# Fitting a minibinder to the helical face of a DUF2383 protein

How does a binder grip a surface where exposed hydrophobic side chains lie among acids, bases and histidines? It must cover the oily parts while leaving the polar groups either a partner or access to water. The target here, a DUF2383 domain-containing protein from Pirellulaceae, poses this problem to a 73-residue minibinder. All structures and outcomes below are model predictions, not experimental findings.

Target sequence: MDTHATDRNNVSPIVAEVIQGLHEFQMVLVDSAGKVTDTDVAQQLFSLAHQHGEVERQLRLMSHTIAQDPPTQPSPFLNQIYSLGARLRRFGDFSNSQHLLCEIIQNEDRMIRRFRMLIEQITDIKWRRRLARQLDHLLEVRERLCRFGKCTAPRDGRTSTMPTN

Starting binder: SAEEEIDELERRLRRILSADPVNKSEFFRTLAELFRLARRVREDPDDFEENDRIDRRIYRIIARFFRALKRRQ

In silico complex, binder last:
């Protein structure tokens, strides 16, 4: 009798959490891009911010059609985004963008993991498929950033030994 | 209104892209204003459907001007 309400409550908190994370991280990306001296890096940060905005829009559209509760309490996921934003705001510019890119990529990996968890909880096949396509786009942008940053798995991957291209 | 702000920012982006060379710092600062506008629209709890329409317009503009900048490079 009440199973549909329970199912929606189990999904709503993660959806709200990811929406808020995408929302906040977009501004971290935009603000950081304005401080980077390398215009190719700035362009990649704006591209990631744009893709996060599209994912946020899709999730808000989905949530509008499904009853949703707001986040009930702070999460470690959101707190990491807030902390990153606070740390990065203290810099006036990023002449050495490598540290910035490593921080951004680490947070992007956390975002992607949370987004995967969200997708796994979606029962509507059309929405699930649409969100999986968004995940593929995020992964593509993330890979481009990694090439600029040289930080994703430089110790773990083939790029640290020979160009993998 | 938000749409008047969009029109102004779009005109500014066209001016920036018509210059030779393109001032990339000014271009990215103007894009940042569009992102901040989209944020304000999304945070407005009033009319969801109107705000979603404006949000989509902003993101279409951002995507179009990114492609235009890439063509100039």
């Amino acid at each position: 009798m009440d199973t549909h309400a329970t199912d929606r409550n189990n999904v709503s908190p993660i959806v709200a959490e990811v929406i808020q994370g995408l929302h906040e991280f977009q501004m971290v990306l935009v603000d950081s891009a304005g401080k980077v001296t390398d215009t190719d890096v700035a362009q990649q940060l704006f591209s990631l911010a744009h893709q996060h905005g599209e994912v946020e829009r899709q999730l808000r559209l989905m949530s509008h059609t499904i009853a949703q509760d707001p986040p009930t309490q702070p999460s470690p996921f959101l707190n990491q985004i807030y902390s990153l934003g606070a740390r990065l705001r203290r810099f006036g510019d990023f002449s050495n963008s490598q540290h910035l890119l490593c921080e951004i990529i680490q947070n992007e990996d956390r975002m992607i993991r949370r987004f995967r968890m969200l997708i796994e909880q979606i029962t509507d096949i059309k929405w699930r498929r649409r969100l999986a396509r968004q995940l593929d786009h995020l992964l593509e942008v993330r890979e481009r950033l990694c090439r600029f940053g040289k930080c994703t798995a430089p110790r773990d991957g083939r790029t640290s030994t020979m160009p993998t291209n | 209104s938000a749409e008047e702000e969009i029109d102004e920012l779009e005109r500014r982006l066209r001016r920036i892209l018509s210059a030779d060379p393109v001032n990339k710092s000014e271009f990215f600062r103007t894009l940042a204003e569009l992102f901040r506008l989209a944020r304000r629209v999304r945070e407005d709890p009033d009319d969801f459907e109107e705000n979603d329409r404006i949000d989509r317009r902003i993101y279409r503009i951002i995507a179009r001007f990114f492609r235009a900048l890439k063509r100039r490079q």

The binder meets the target with its second and third helices. Each trial makes one or more swaps in the incumbent, the best design so far, and is judged against it. Swaps always name binder residues.

## The two contact helices

Q: What do E43P in helix 2 and Y59F in helix 3 do together?

A: The pair is predicted to be deleterious. Binder E43 hydrogen-bonds to target H23, whereas proline finds no lasting partner and may strain the helix. Binder Y59 hydrogen-bonds to target Q26 and H50 and lies against H50, G53 and E54; phenylalanine only rests on H50. The binder shifts, and its R42 loses a salt bridge to target E56. Neither swap can be blamed alone.

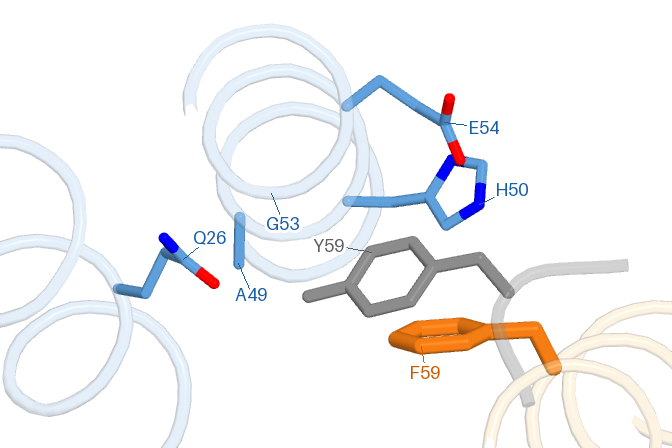
Y59F near target Q26, H50, G53 and E54, with the old side chain gray, the new one orange and target residues blue. Only one of the repeated predictions is pictured each time, with dashes for its possible hydrogen bonds; the text follows the consensus of the predictions, so the two can differ.

Q: How does I62A in helix 3 fare?

A: The prediction is deleterious. Isoleucine leans on target H50, which alanine seems too short to reach. Other contacts rearrange: binder F28 leaves target F46, while binder K70 gains a salt bridge to target D40.

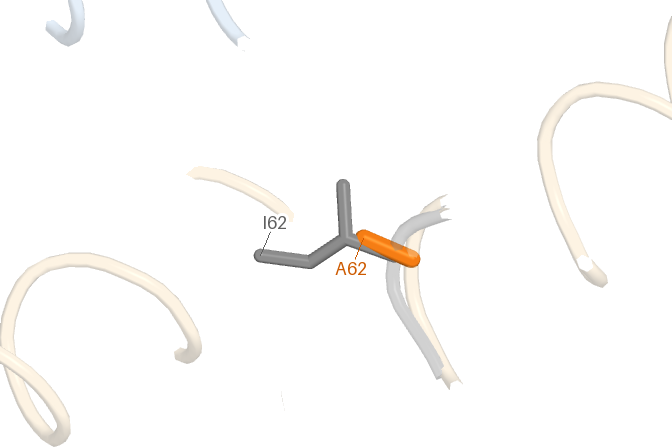
I62A, with the old binder laid onto the new pose.

Q: What follows from R39P and R42H in helix 2?

A: Together they are predicted to be strongly deleterious. Binder R39 lies across target H23 and M27 and pairs with E24; binder R42 hydrogen-bonds to target Q26 and the G53 backbone and pairs with E56. Neither replacement keeps a stable contact, and the binder moves. Lost charge pairs and a proline within the helix could both contribute.

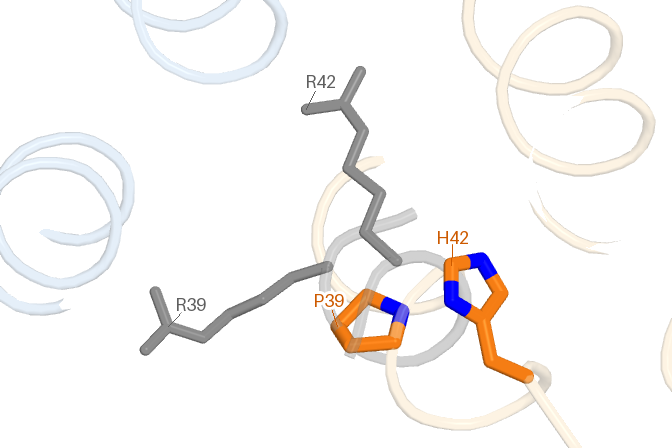
R39P and R42H, with the old binder superimposed on the new pose.

Q: What does F66Y in helix 3 change?

A: It is predicted to be neutral, so phenylalanine stays. The old ring touches target Q43 and F46. Tyrosine keeps Q43, hydrogen-bonds to its backbone and exchanges F46 for S47, apparently an even trade.

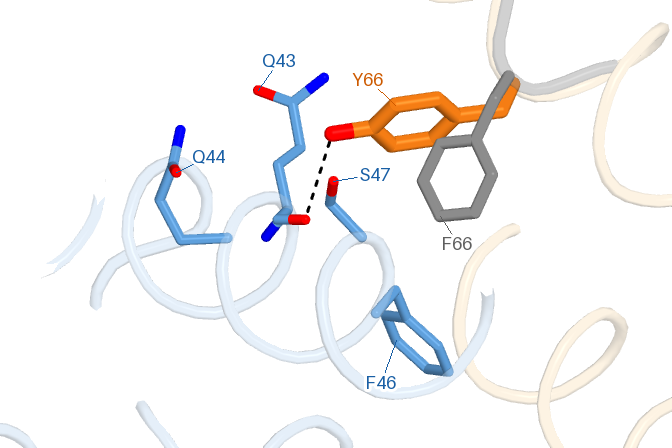
F66Y beside target Q43, F46 and S47.

Q: And F35L, in helix 2?

A: This swap is predicted to be strongly deleterious. Phenylalanine sits among target V30, F46, A49 and H50, while leucine reaches only M27 and V30. Binder F28 also loses target T39 and A42. Hydrophobicity alone seems insufficient without the ring's breadth.

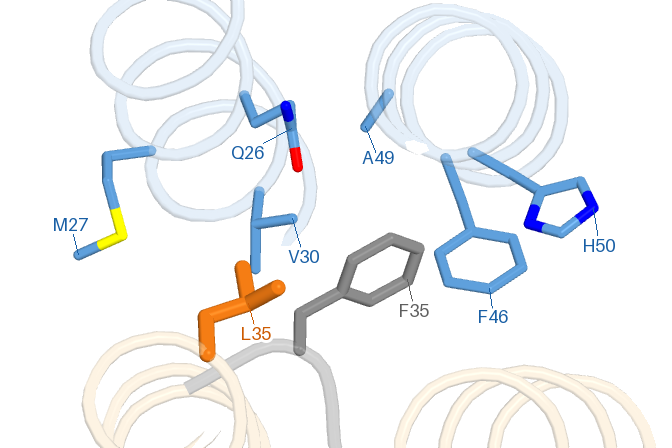
F35L among target M27, V30, F46, A49 and H50.

## The connecting loop and the edge near target R57

Q: What happens with D44A in the loop and D55S in helix 3?

A: The combination is predicted to be beneficial and becomes the incumbent. Position 44 has no persistent target contact before or after, and position 55 only grazes target R57 either way. Elsewhere, binder F66 gains target S47, while binder R42 leaves target G53 and nears target R60. These contacts do not clearly explain the gain, and neither swap is tested alone.

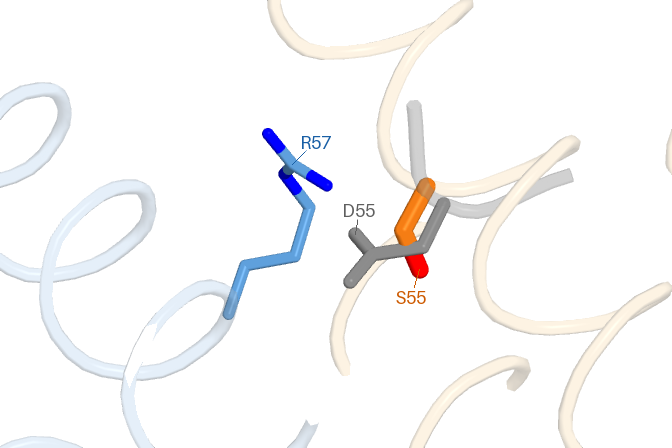
D55S next to target R57.

Q: What about S55E at that same helix 3 position?

A: Glutamate is predicted to be deleterious, and serine remains. The longer side chain rests against target R57, which serine only brushes, but forms no salt bridge. Binder R39 meanwhile loses a hydrogen bond to the backbone of target H23, a possible cost. Neighboring opposite charges do not guarantee a gain.

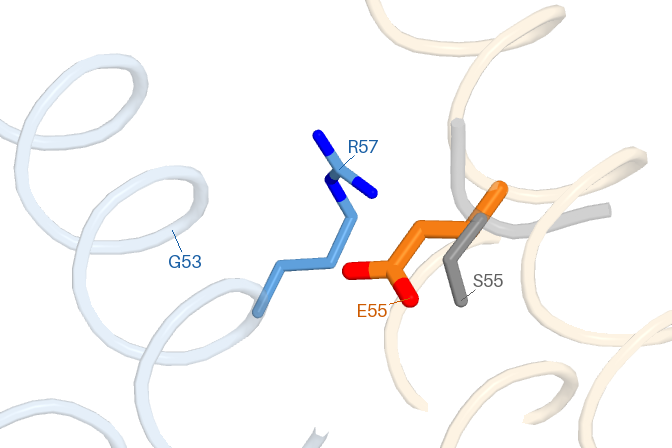
S55E near target G53 and R57.

## The patch around target V30 and F46

Q: How does A32E in helix 2 turn out?

A: It is predicted to be beneficial and is carried forward. Alanine touches only target F46; glutamate also reaches V30. Its methylene groups may cover enough hydrophobic surface to offset bringing its acid near target D31. Binder K24 loses contact with target T39.

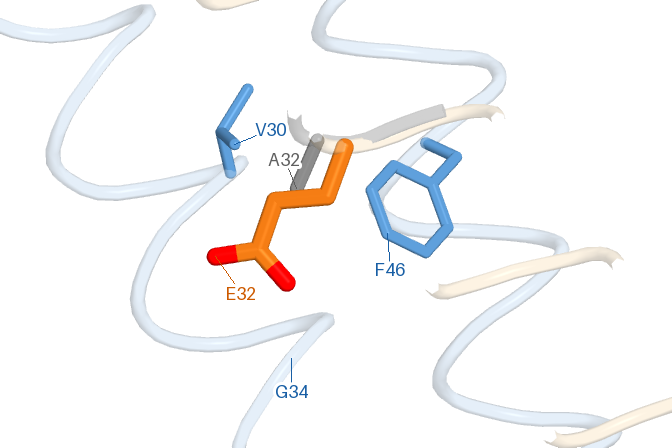
A32E beside target V30, G34 and F46.

Q: What comes of combining F35Y with I62A?

A: A strongly deleterious effect is predicted. Tyrosine retains target V30, F46 and H50 but loses A49, and alanine again gives up H50. The backbone hydrogen bond between binder Y59 and target H50 also disappears. This trial cannot separate the swaps.

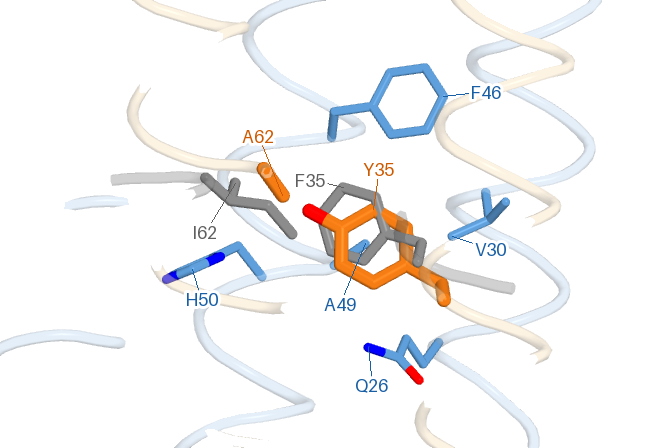
F35Y and I62A around target V30, F46, A49 and H50.

Q: What does F35Y do alone?

A: It too is predicted to be strongly deleterious. Tyrosine keeps all of phenylalanine's neighbors, adds target Q26 and hydrogen-bonds to the backbone of target F46. Yet binder Y59 loses its hydrogen bond with target H50, binder I62 leaves that histidine, and binder F66 leaves target S47. Accommodating the hydroxyl may unsettle helix 3.

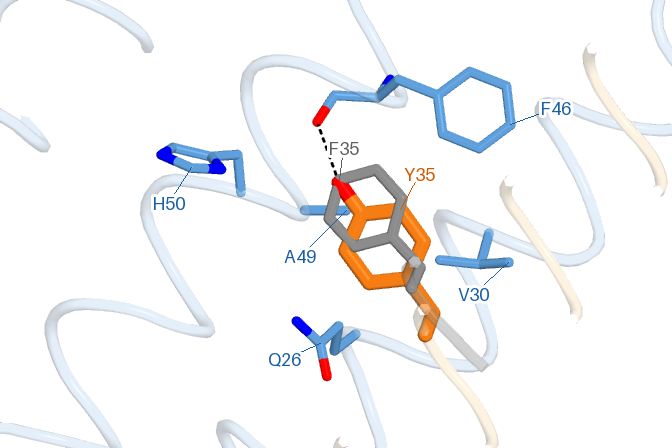
F35Y among target Q26, V30, F46, A49 and H50.

Q: And F35Y with Q73E, at the binder's C-terminus?

A: Again the prediction is strongly deleterious. This time the ring gains target Q26 but loses A49 and H50. Position 73 trades a hydrogen bond to target Q43 for a like charge near target D40. Since F35Y is so costly alone, the share due to Q73E is unclear.

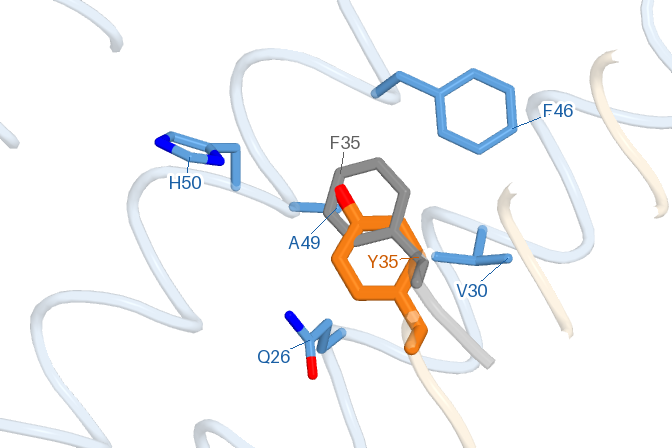
F35Y with target Q26, V30, F46, A49 and H50.

## The loop and the charged rim

Q: What is the effect of P45G in the loop?

A: It is predicted to be neutral, and the incumbent stands. Neither proline nor the more flexible glycine holds on to the target, which may explain the tolerance.

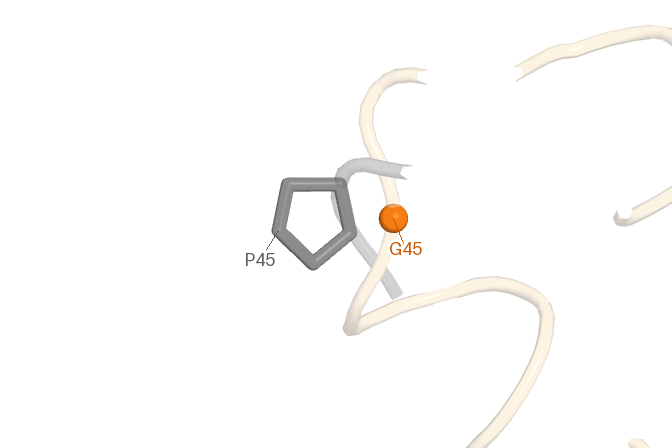
P45G in the binder.

Q: How do R42D in helix 2 and D52E in helix 3 fare?

A: The pair is predicted to be neutral and is not kept. Binder R42 forms a salt bridge with target E56 but sits near the positive target R60; aspartate loses both interactions and faces the like charge of E56. Either acid at binder position 52 pairs with target R57. The E56 bridge thus appears dispensable in this combination.

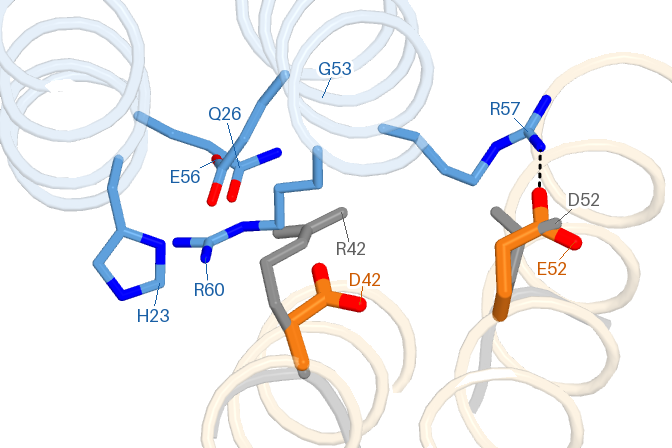
R42D and D52E near target E56, R57 and R60.

Q: What does R60E, in the binder's helix 3, do?

A: This charge reversal is predicted to be neutral and is not adopted. Neither side chain engages the target consistently, so its charge probably matters little.

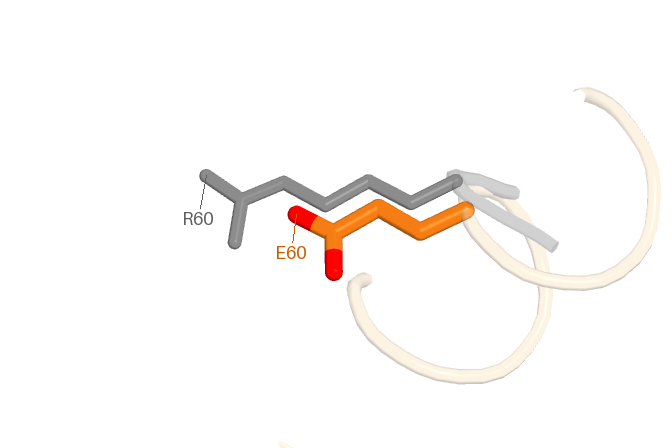
R60E in the binder.

Q: What happens when E32A accompanies R42D in helix 2?

A: The result is predicted to be deleterious. Alanine keeps target F46 but gives up V30, and aspartate again replaces the salt bridge to target E56 with a like charge. Undoing the earlier A32E gain is a plausible cause, although R42D may contribute.

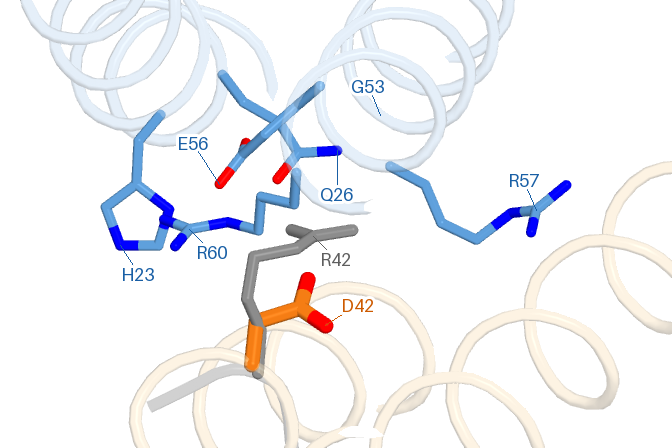
R42D near target E56, R57 and R60.

Q: What about R39T in helix 2 with K70E in helix 3?

A: The prediction is neutral, leaving the incumbent in place. Threonine gives up arginine's contacts with target H23, E24 and M27, and hydrogen-bonds to target Q26 instead. Binder K70 sits near the like charge of target R144, whereas glutamate just skims target Q43. The swaps may offset each other, or both may matter little.

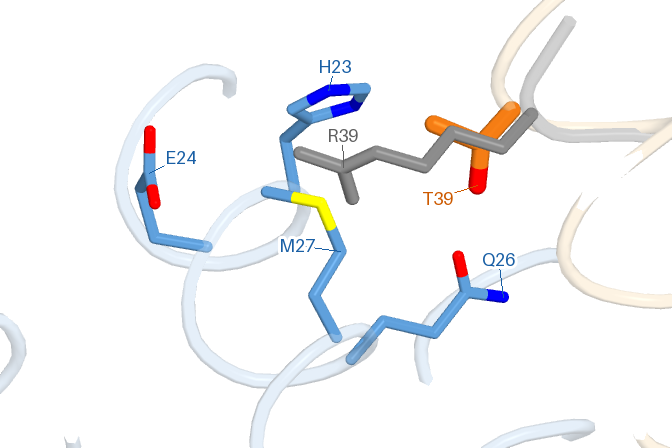
R39T near target H23, E24, Q26 and M27.

## The whole interface

The best design carries A32E, D44A and D55S. It is predicted to be far better than the start, with a confidently modelled interface.

Final binder: SAEEEIDELERRLRRILSADPVNKSEFFRTLEELFRLARRVREAPDDFEENDRISRRIYRIIARFFRALKRRQ

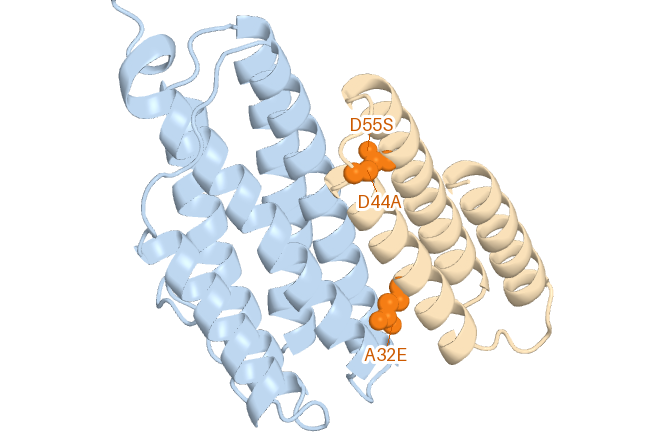
The final complex, with the target pale blue, the binder pale orange and side chains that differ from the start as orange spheres.

The predictions favor a hydrophobic center over target V30, F46, A49 and H50. Binder position 35 is best as phenylalanine, position 62 prefers isoleucine to alanine, and position 32 benefits from glutamate's reach toward target V30. Binder F28, never swapped, adjoins this center, and position 66 accepts phenylalanine or tyrosine.

Around it, the favored design keeps binder Y59 and E43 as hydrogen-bonding partners, though they are tested only together. Binder R39 and R42 supply salt bridges but are replaceable in some combinations, and either acid at position 52 pairs with target R57. Alanine at 44 with serine at 55 is preferred to the original aspartates.

The predictions argue against leucine or tyrosine at binder position 35, alanine at 62 and glutamate at 55. They also suggest avoiding proline in helix 2, although that evidence comes only from paired swaps.